Mutating a minibinder against a DUF6950 family protein

The target is a DUF6950 family protein from Stappiaceae.

Target sequence: MNLENWLRQQGAAPCVLGVSDCSLTLADWAVHCGYPDGAAHLRGTYATEAEMYKKINSYGDLVGVVEVCANHAGCAPTNQRAVGVIAVIGSPTNVRRQWGAIWNGGAWMVRLHTGFEAVAAHSLKMWKVL

Starting binder sequence: NHVFQEISDYALNAAVTKGDKEVARRLLRSEKLLEEFWKELDKIIENEKDIEKIKEKVEKLLDKYFERAKQ

A model of the two together, with the target as the first chain:
């Protein structure tokens, strides 16, 4: 399934904290592409916003969380945007203003309650998928 | 999911569930408008501690930026 169809299908699915959510969706995409689940250690370990932010803080910020997941999955860091690249985007200094995103060829796509939407923000770190 | 996961997350989700969806997308895709929006949101959070008042001010801020995104 290509990225466009995957984003539509995933964006329509329920967002459940600690199972498949706005951050774990990056690992879900990598798994869809044939990578191991780099976020297996996180699934089922939080169910509330408070627990989620405590988890993120233990890694420093969302970049720290995704770095560990990408290492587990074998997704190499990259400086090049390409379709399917995963990233953390947003503020380098406000850890509550960071999002997981996937590059669709023209924009960073963020999983919101209504589905994936393009959100203008700077990438903090990127990893290859594919 | 949660109404109050994060004020920034609240603002993004409020934008896409309120008002004209095409205008919301213009706003979210505009680096300039969105950066200005974040700066004003920071002032709201800095100067207000009542979460319901913060949400109320976010709604008004979104109205302002929806009008700007139409232009």
């Amino acid at each position: 399934m290509n990225l466009e169809n995957w984003l539509r299908q995933q964006g329509a699915a329920p967002c459940v904290l600690g199972v498949s959510d706005c951050s774990l969706t990056l690992a879900d995409w990598a798994v869809h592409c044939g990578y191991p689940d780099g976020a297996a250690h996180l699934r089922g370990t939080y169910a509330t916003e408070a627990e989620m932010y405590k988890k993120i803080n233990s890694y420093g910020d969302l970049v720290g969380v995704v770095e560990v997941c990408a290492n587990h999955a074998g997704c190499a860091p990259t400086n090049q945007r390409a379709v399917g690249v995963i990233a953390v985007i947003g503020s380098p200094t406000n850890v509550r203003r960071q999002w997981g995103a996937i590059w669709n060829g023209g924009a960073w796509m963020v999983r919101l309650h209504t589905g994936f939407e393009a959100v203008a923000a700077h990438s903090l770190k990127m990893w290859k998928v594919l | 999911n949660h109404v109050f996961q994060e004020i920034s997350d609240y603002a993004l989700n409020a934008a896409v569930t309120k008002g004209d969806k095409e205008v919301a997308r213009r706003l979210l895709r505009s680096e300039k408008l969105l950066e200005e929006f974040w700066k004003e949101l920071d002032k709201i959070i800095e100067n207000e501690k009542d979460i319901e008042k913060i949400k109320e001010k976010v709604e008004k801020l979104l109205d302002k930026y929806f009008e700007r995104a139409k232009q």

All structures and binding outcomes here are computer predictions, not measurements.

1. What happens when the binder's first helix takes E6D and S8D? Predicted binding is weaker, so the starting design stays. Asp6 keeps the glutamate's contact with target Tyr53 and adds hydrogen bonds, while Asp8 turns the serine's hydrogen bond to target Arg97 into a salt bridge. Binder Gln5 loses its contact with Tyr53, however, which may offset these gains. Neither mutation can be blamed alone.

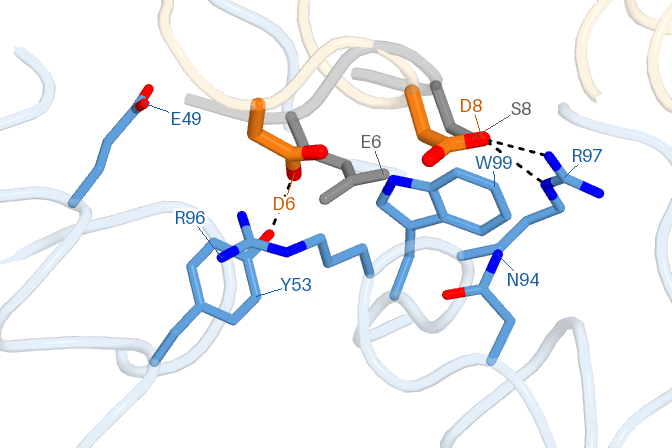
E6D and S8D, with old side chains in gray, new ones in orange, and target residues, including Tyr53, Arg96 and Arg97, in blue. These views use one predicted model apiece and draw its polar contacts as dashes; the description keeps to bonds found in a majority of the models.

2. How does the binder fare with S8A in the first helix and L28E in the second? It is expected to be a much weaker binder, and both mutations are dropped. No reliable bound arrangement emerges, so the cause is uncertain. Alanine lacks the hydroxyl that bonded to target Arg97. Glutamate may put a charge in nonpolar surroundings where the Leu28 backbone paired with that of target Ala120.

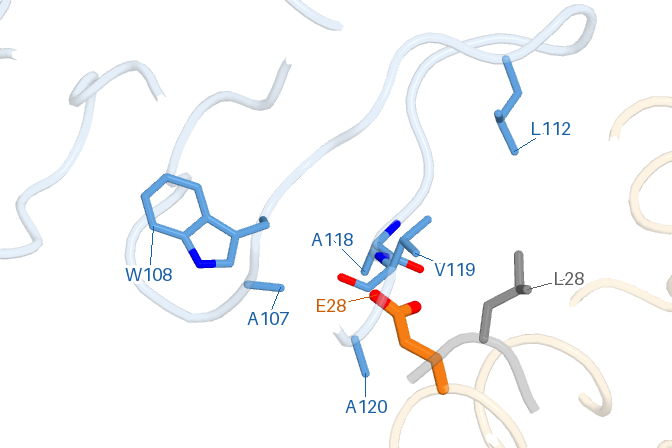
L28E laid onto the earlier design's pose, near target Leu112, Val119 and Ala120.

3. What follows from N1M at the binder's tip and V16W in its first helix? The modelled interaction gets much weaker, and the pair is discarded. Neither residue at position 1 holds on to the target. Trp16 keeps valine's contacts with target Leu112 and Thr114, hydrogen-bonds to the latter and reaches target Glu117, against which binder Arg25 no longer rests. The bulky ring may fit awkwardly, but the contacts do not explain so large a loss.

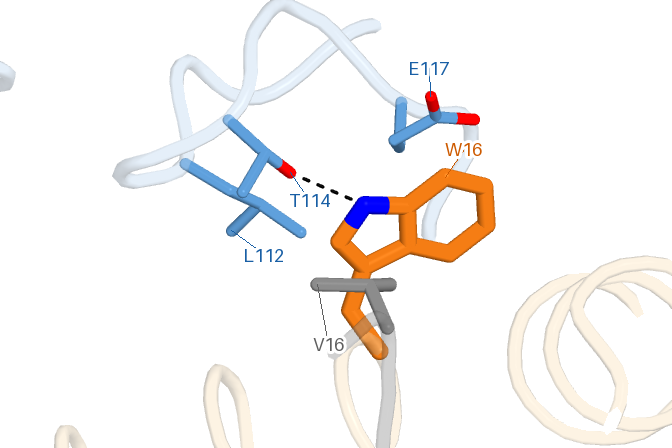
V16W beside target Leu112, Thr114 and Glu117.

4. What do S30V and E31Y do where a binder loop enters the third helix? They are predicted to destabilize the complex greatly and are not kept. Ser30 only grazed target Ala120, whereas Glu31 hydrogen-bonded to target His122. The variant cannot be placed with confidence. Losing that bond or disturbing the turn with a branched valine could each be responsible.

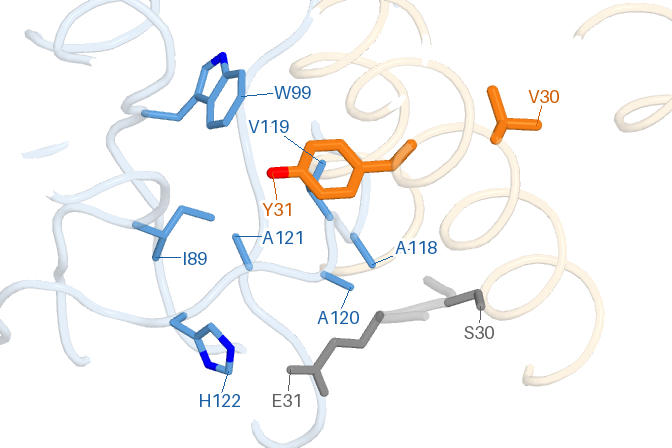
S30V and E31Y laid onto the earlier design's pose, near target Ala120, Ala121 and His122.

5. How does F4H, early in the first helix, affect the complex? Predicted binding is stronger, and this becomes the best design so far. Phe4 had no lasting contact with the target, and His4 only brushes target Asn94 and Arg97. A smaller, polar ring plausibly suits this polar loop better, though such light contact is thin evidence.

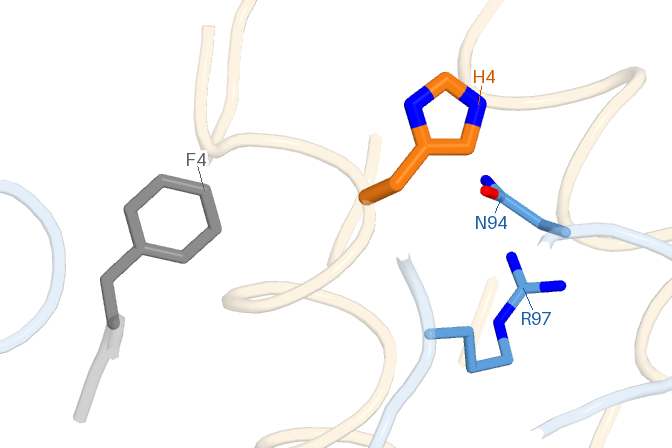
F4H near target Asn94 and Arg97, with the old binder laid onto the new pose.

6. With His4 in place, what comes of S8D and L34I? The modelled interaction gets weaker, so neither is adopted. Asp8 again replaces a hydrogen bond to target Arg97 with a salt bridge. In the third helix, Leu34 rested against target Ala120, which Ile34 hardly reaches. Looser nonpolar contact could account for the result, as could aspartate's poor helix-forming tendency.

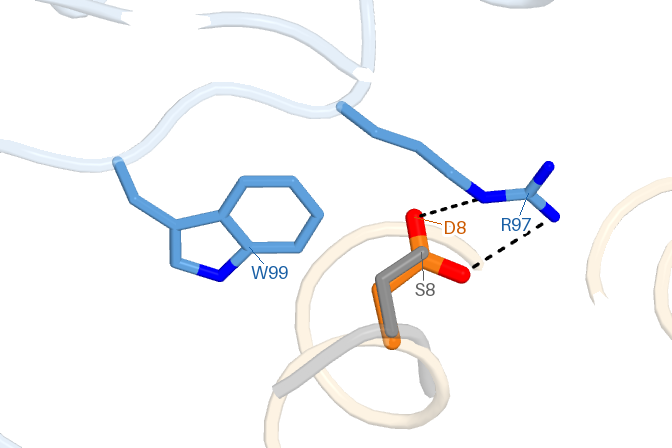
S8D beside target Arg97 and Trp99.

7. What is the effect of K21R and R29Y in the second helix? Predicted binding is about the same, and the F4H design stays. Arg21 forms a salt bridge with target Glu117, which lysine only skimmed. Tyr29 keeps arginine's contact with target Ala118 and adds target Ala107 and a hydrogen bond to the neighboring Gly106 backbone. The new polar bonds may do little more than replace bonds to water.

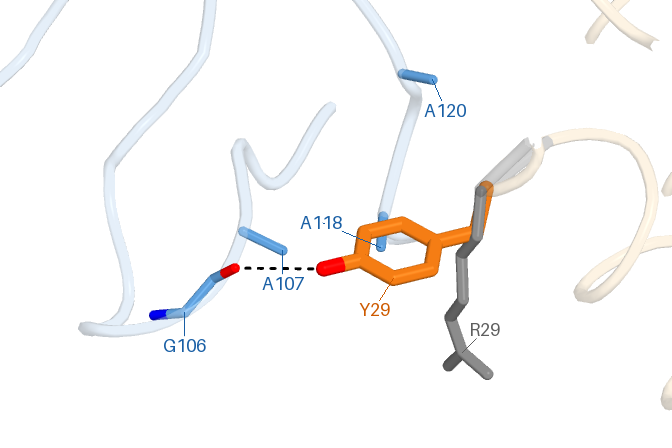
R29Y beside target Gly106, Ala107 and Ala118.

8. How does the complex respond to E6S with L34H? The modelled interaction gets far weaker, and both are rejected. Glu6 lay against target Tyr53, close to the like charge of target Glu49, and Leu34 covered target Ala120. With no dependable structure for the variant, one can only infer that serine is too short for the first contact, or histidine too polar for the second.

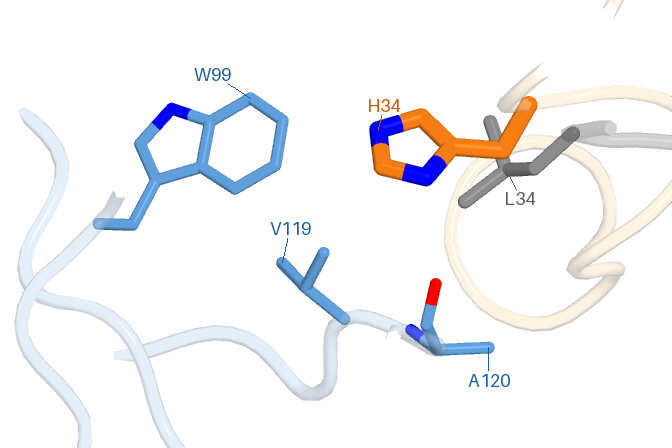
L34H with target Trp99, Val119 and Ala120.

9. What does W38F do in the third helix? It is predicted to destabilize the complex, so tryptophan remains. Phe38 still meets target Arg97 and Trp99, but binder Leu34 loses contact with target Ala120. The larger ring probably fills this site more completely and helps seat the helix.

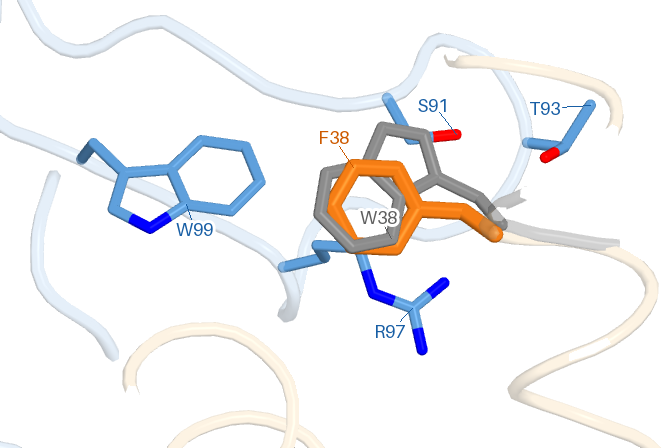
W38F among target Ser91, Thr93, Arg97 and Trp99.

10. What happens with Q5Y in the first helix? The variant is expected to be a weaker binder and is set aside. Gln5 touched target Tyr53 and hydrogen-bonded to the backbone of target Gln98. Tyr5 keeps Tyr53 and adds target Ile56, Val95 and Arg96, with new hydrogen bonds, but gives up the bond to Gln98. Glutamine's particular fit seems to matter more than broader contact.

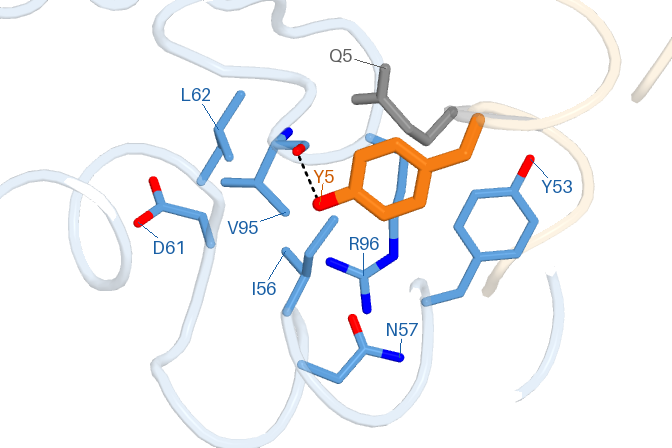
Q5Y among target Tyr53, Ile56, Val95 and Arg96.

11. What if Q5Y comes together with L28M? Predicted binding is weaker than for the best design so far, and neither is retained. Met28 preserves the backbone bond to target Ala120 and adds contact with target Val119. Tyr5 now bonds to target Asn57, again leaving target Gln98, while binder Glu6 leaves target Tyr53 and binder Asp9 loses its bond to target Trp99. Given the previous trial, tyrosine is the likelier cause.

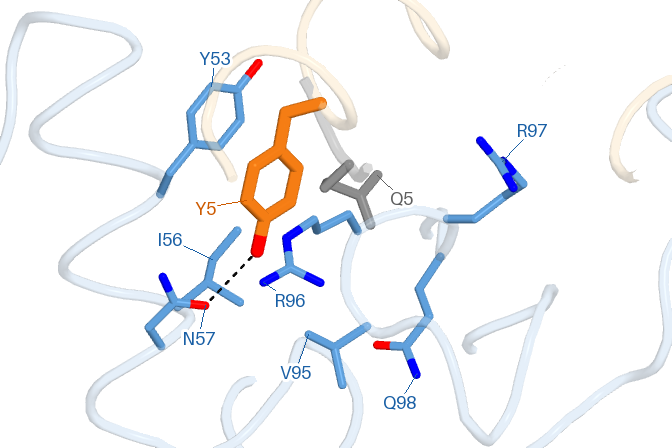
Q5Y near target Tyr53, Asn57, Arg96 and Gln98.

12. What results from R29I in the second helix and E35S in the third? The modelled interaction is essentially unchanged, and the pair is not carried forward. Ile29 touches target Ala118 as arginine did, and position 35 has no steady partner either way. Binder Arg25 loses its contact and salt bridge with target Glu117, suggesting that this pairing is dispensable here.

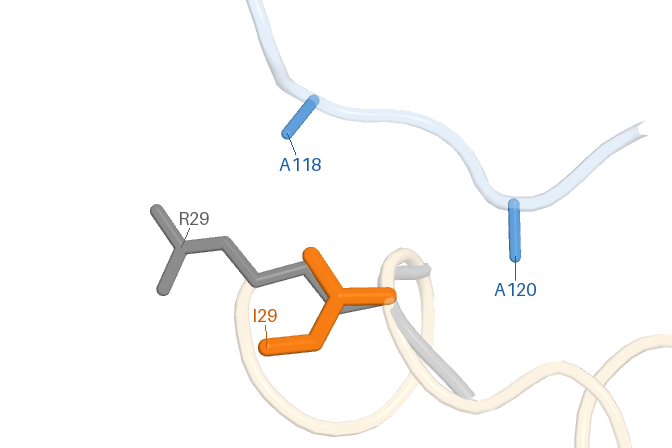
R29I beside target Ala118 and Ala120.

13. How does I45D, farther along the third helix, fare? Predicted binding stays about level, so Ile45 remains. Isoleucine had no regular target contact, whereas aspartate forms a salt bridge with target Arg97, and the first helix picks up contacts too. Since binder Asp42 already pairs with Arg97, another acid may have little to add.

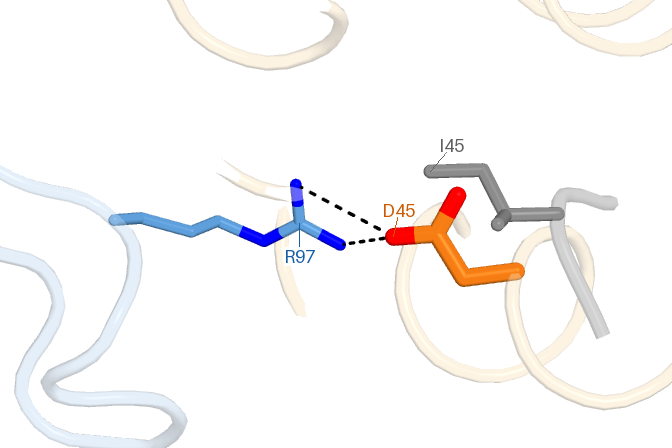
I45D beside target Arg97.

14. What do V3I and V16M do in the first helix? They are predicted to stabilize the complex, and they join F4H in the best design so far. Position 3 stays off the interface. Val16 touched target Leu112 and Thr114, whereas Met16 lies against target Glu117, and binder Gln5 gains contact with target Arg97. Methionine's flexible reach may help, and both new residues suit a helix better than valine, but their contributions cannot be separated.

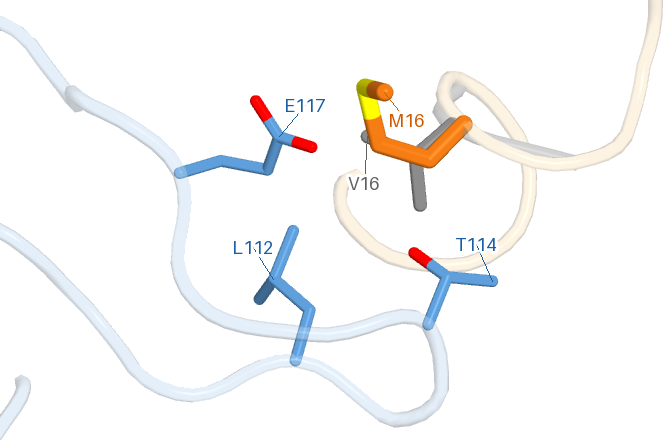
V16M with target Leu112, Thr114 and Glu117.

15. On this new background, what follows from Q5L and N13G? The variant is expected to be a far weaker binder and is dropped. Leu5 still meets target Tyr53 but loses the hydrogen bonds to the target backbone at Arg96 and Gln98. Gly13 gives up asparagine's contact with target His113 and the bond to its backbone. Binder His2 and Glu6 also leave Tyr53, suggesting that the first helix has lost polar anchors at separate points.

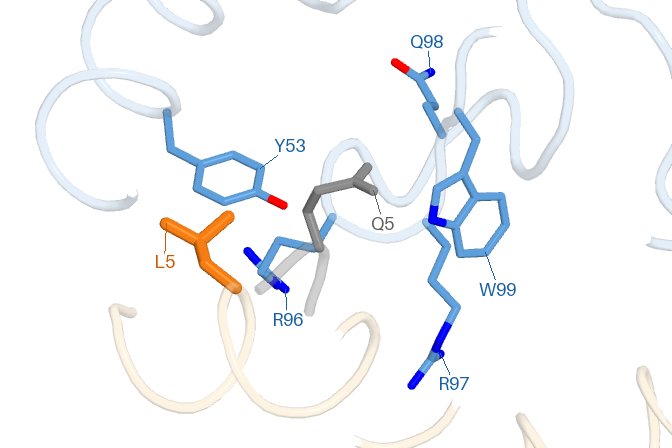
Q5L among target Tyr53, Arg96, Arg97 and Gln98.

16. What does E6D do by itself? The modelled interaction gets weaker, so Glu6 stays. The shorter aspartate remains near the negative charge of target Glu49 but no longer reaches target Tyr53. Binder His2 also loses Tyr53, and binder His4 loses a hydrogen bond to target Arg96. The mutation appears to keep the repulsion while giving up useful contact.

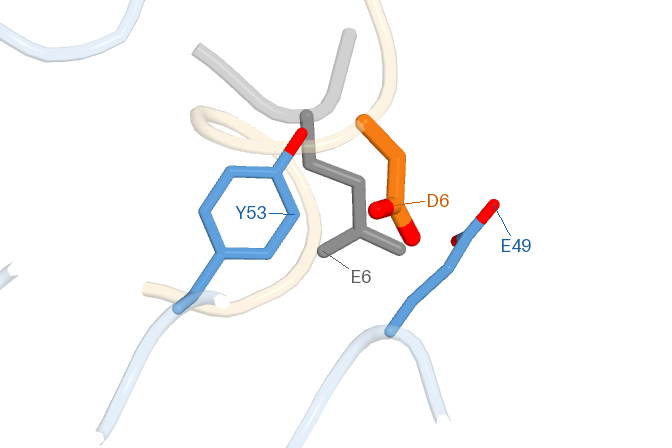
E6D beside target Glu49 and Tyr53.

17. How does E6Y compare at the same position? Predicted binding is much the same as with glutamate, which is retained. Tyr6 lies against target Glu49 and Tyr53 and removes the pairing of like charges. This suggests that the repulsion costs little and that reaching Tyr53 matters more.

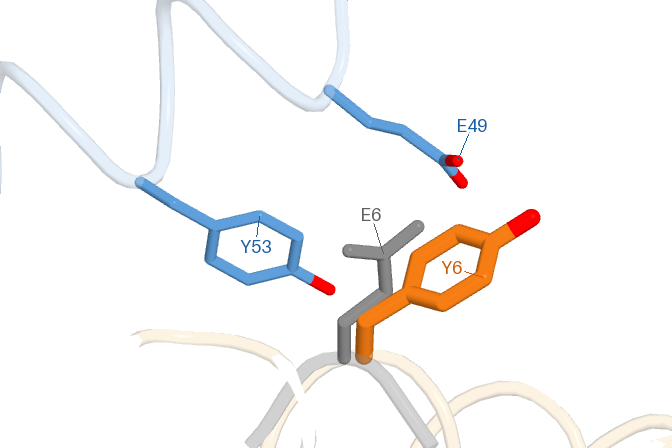
E6Y beside target Glu49 and Tyr53.

18. What happens when the third helix takes E35V and W38V? The pair is predicted to destabilize the complex severely and is discarded. Position 35 swaps a faint contact with target His122 for one with target Arg97. Val38 still touches Arg97 but loses target Trp99. The binder shifts, separating its Ser8 from Arg97 and its His2 from target Tyr53. In light of W38F, the missing ring is the likely main cause, though E35V may contribute.

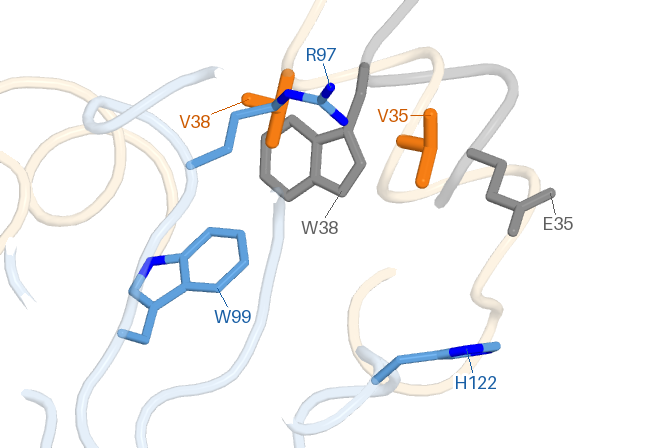
W38V and E35V near target Arg97, Trp99 and His122.

19. What comes of L28F and R29W in the second helix? The modelled interaction holds roughly steady, and neither is adopted. Phe28 keeps the backbone bond to target Ala120 and adds contacts with target Leu112, Glu117 and Val119. Trp29 covers target Ala107 as well as Ala118. There seems to be room for aromatic rings here, but the contacts do not show why they bring no gain.

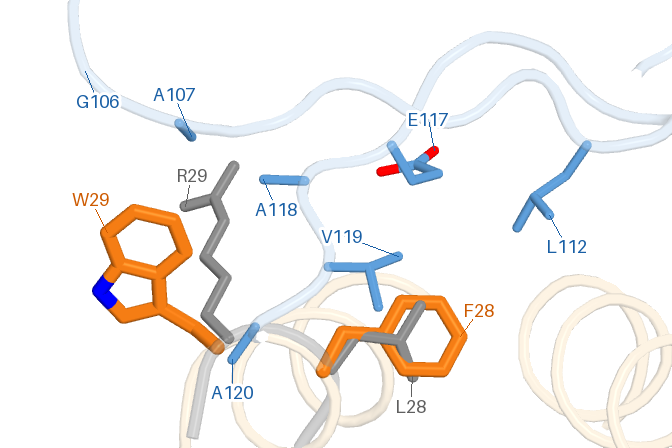
L28F and R29W near target Ala107, Leu112, Glu117, Ala118 and Val119.

The best design overall carries V3I, F4H and V16M. It is expected to be a much stronger binder than the starting design, and its interface is predicted with confidence.

Final binder sequence: NHIHQEISDYALNAAMTKGDKEVARRLLRSEKLLEEFWKELDKIIENEKDIEKIKEKVEKLLDKYFERAKQ

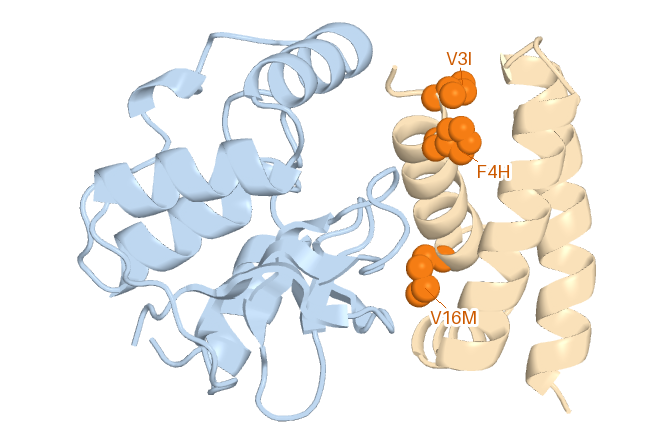
The whole final complex, with the target in pale blue, the binder in pale orange and the side chains changed by V3I, F4H and V16M as orange spheres.

For this target, the predictions favor a first helix that offers well-placed polar groups. Binder Gln5 and Asn13 bond to the target backbone at Gln98 and His113, binder Ser8 to target Arg97, and binder Asp9 to target Tyr53 and Trp99. Histidine is preferred to phenylalanine at position 4, and position 6 does best with a longer side chain, glutamate or tyrosine, against Tyr53. Flexible methionine is favored at position 16, at least alongside Ile3.

They also favor keeping the nonpolar contacts: binder Trp38 against target Arg97 and Trp99, and binder Leu34 against target Ala120. Binder Leu12, on target Trp99 and Leu112, and binder Asp42, paired with target Arg96 and Arg97, support the modelled interface but are untested. Binder position 28 supplies a backbone bond to Ala120 and seems to tolerate other hydrophobic residues, position 29 is permissive, and binder Glu31 bonds to target His122.

The predictions argue against shrinking binder Trp38, shortening Glu6 or replacing Gln5 with tyrosine. Paired mutations also cast doubt on leucine at binder position 5, alanine or aspartate at 8, glycine at 13, tryptophan at 16, glutamate at 28, and the substitutions tried at 30, 31 and 34. Extra salt bridges and broader aromatic contact do not by themselves strengthen predicted binding.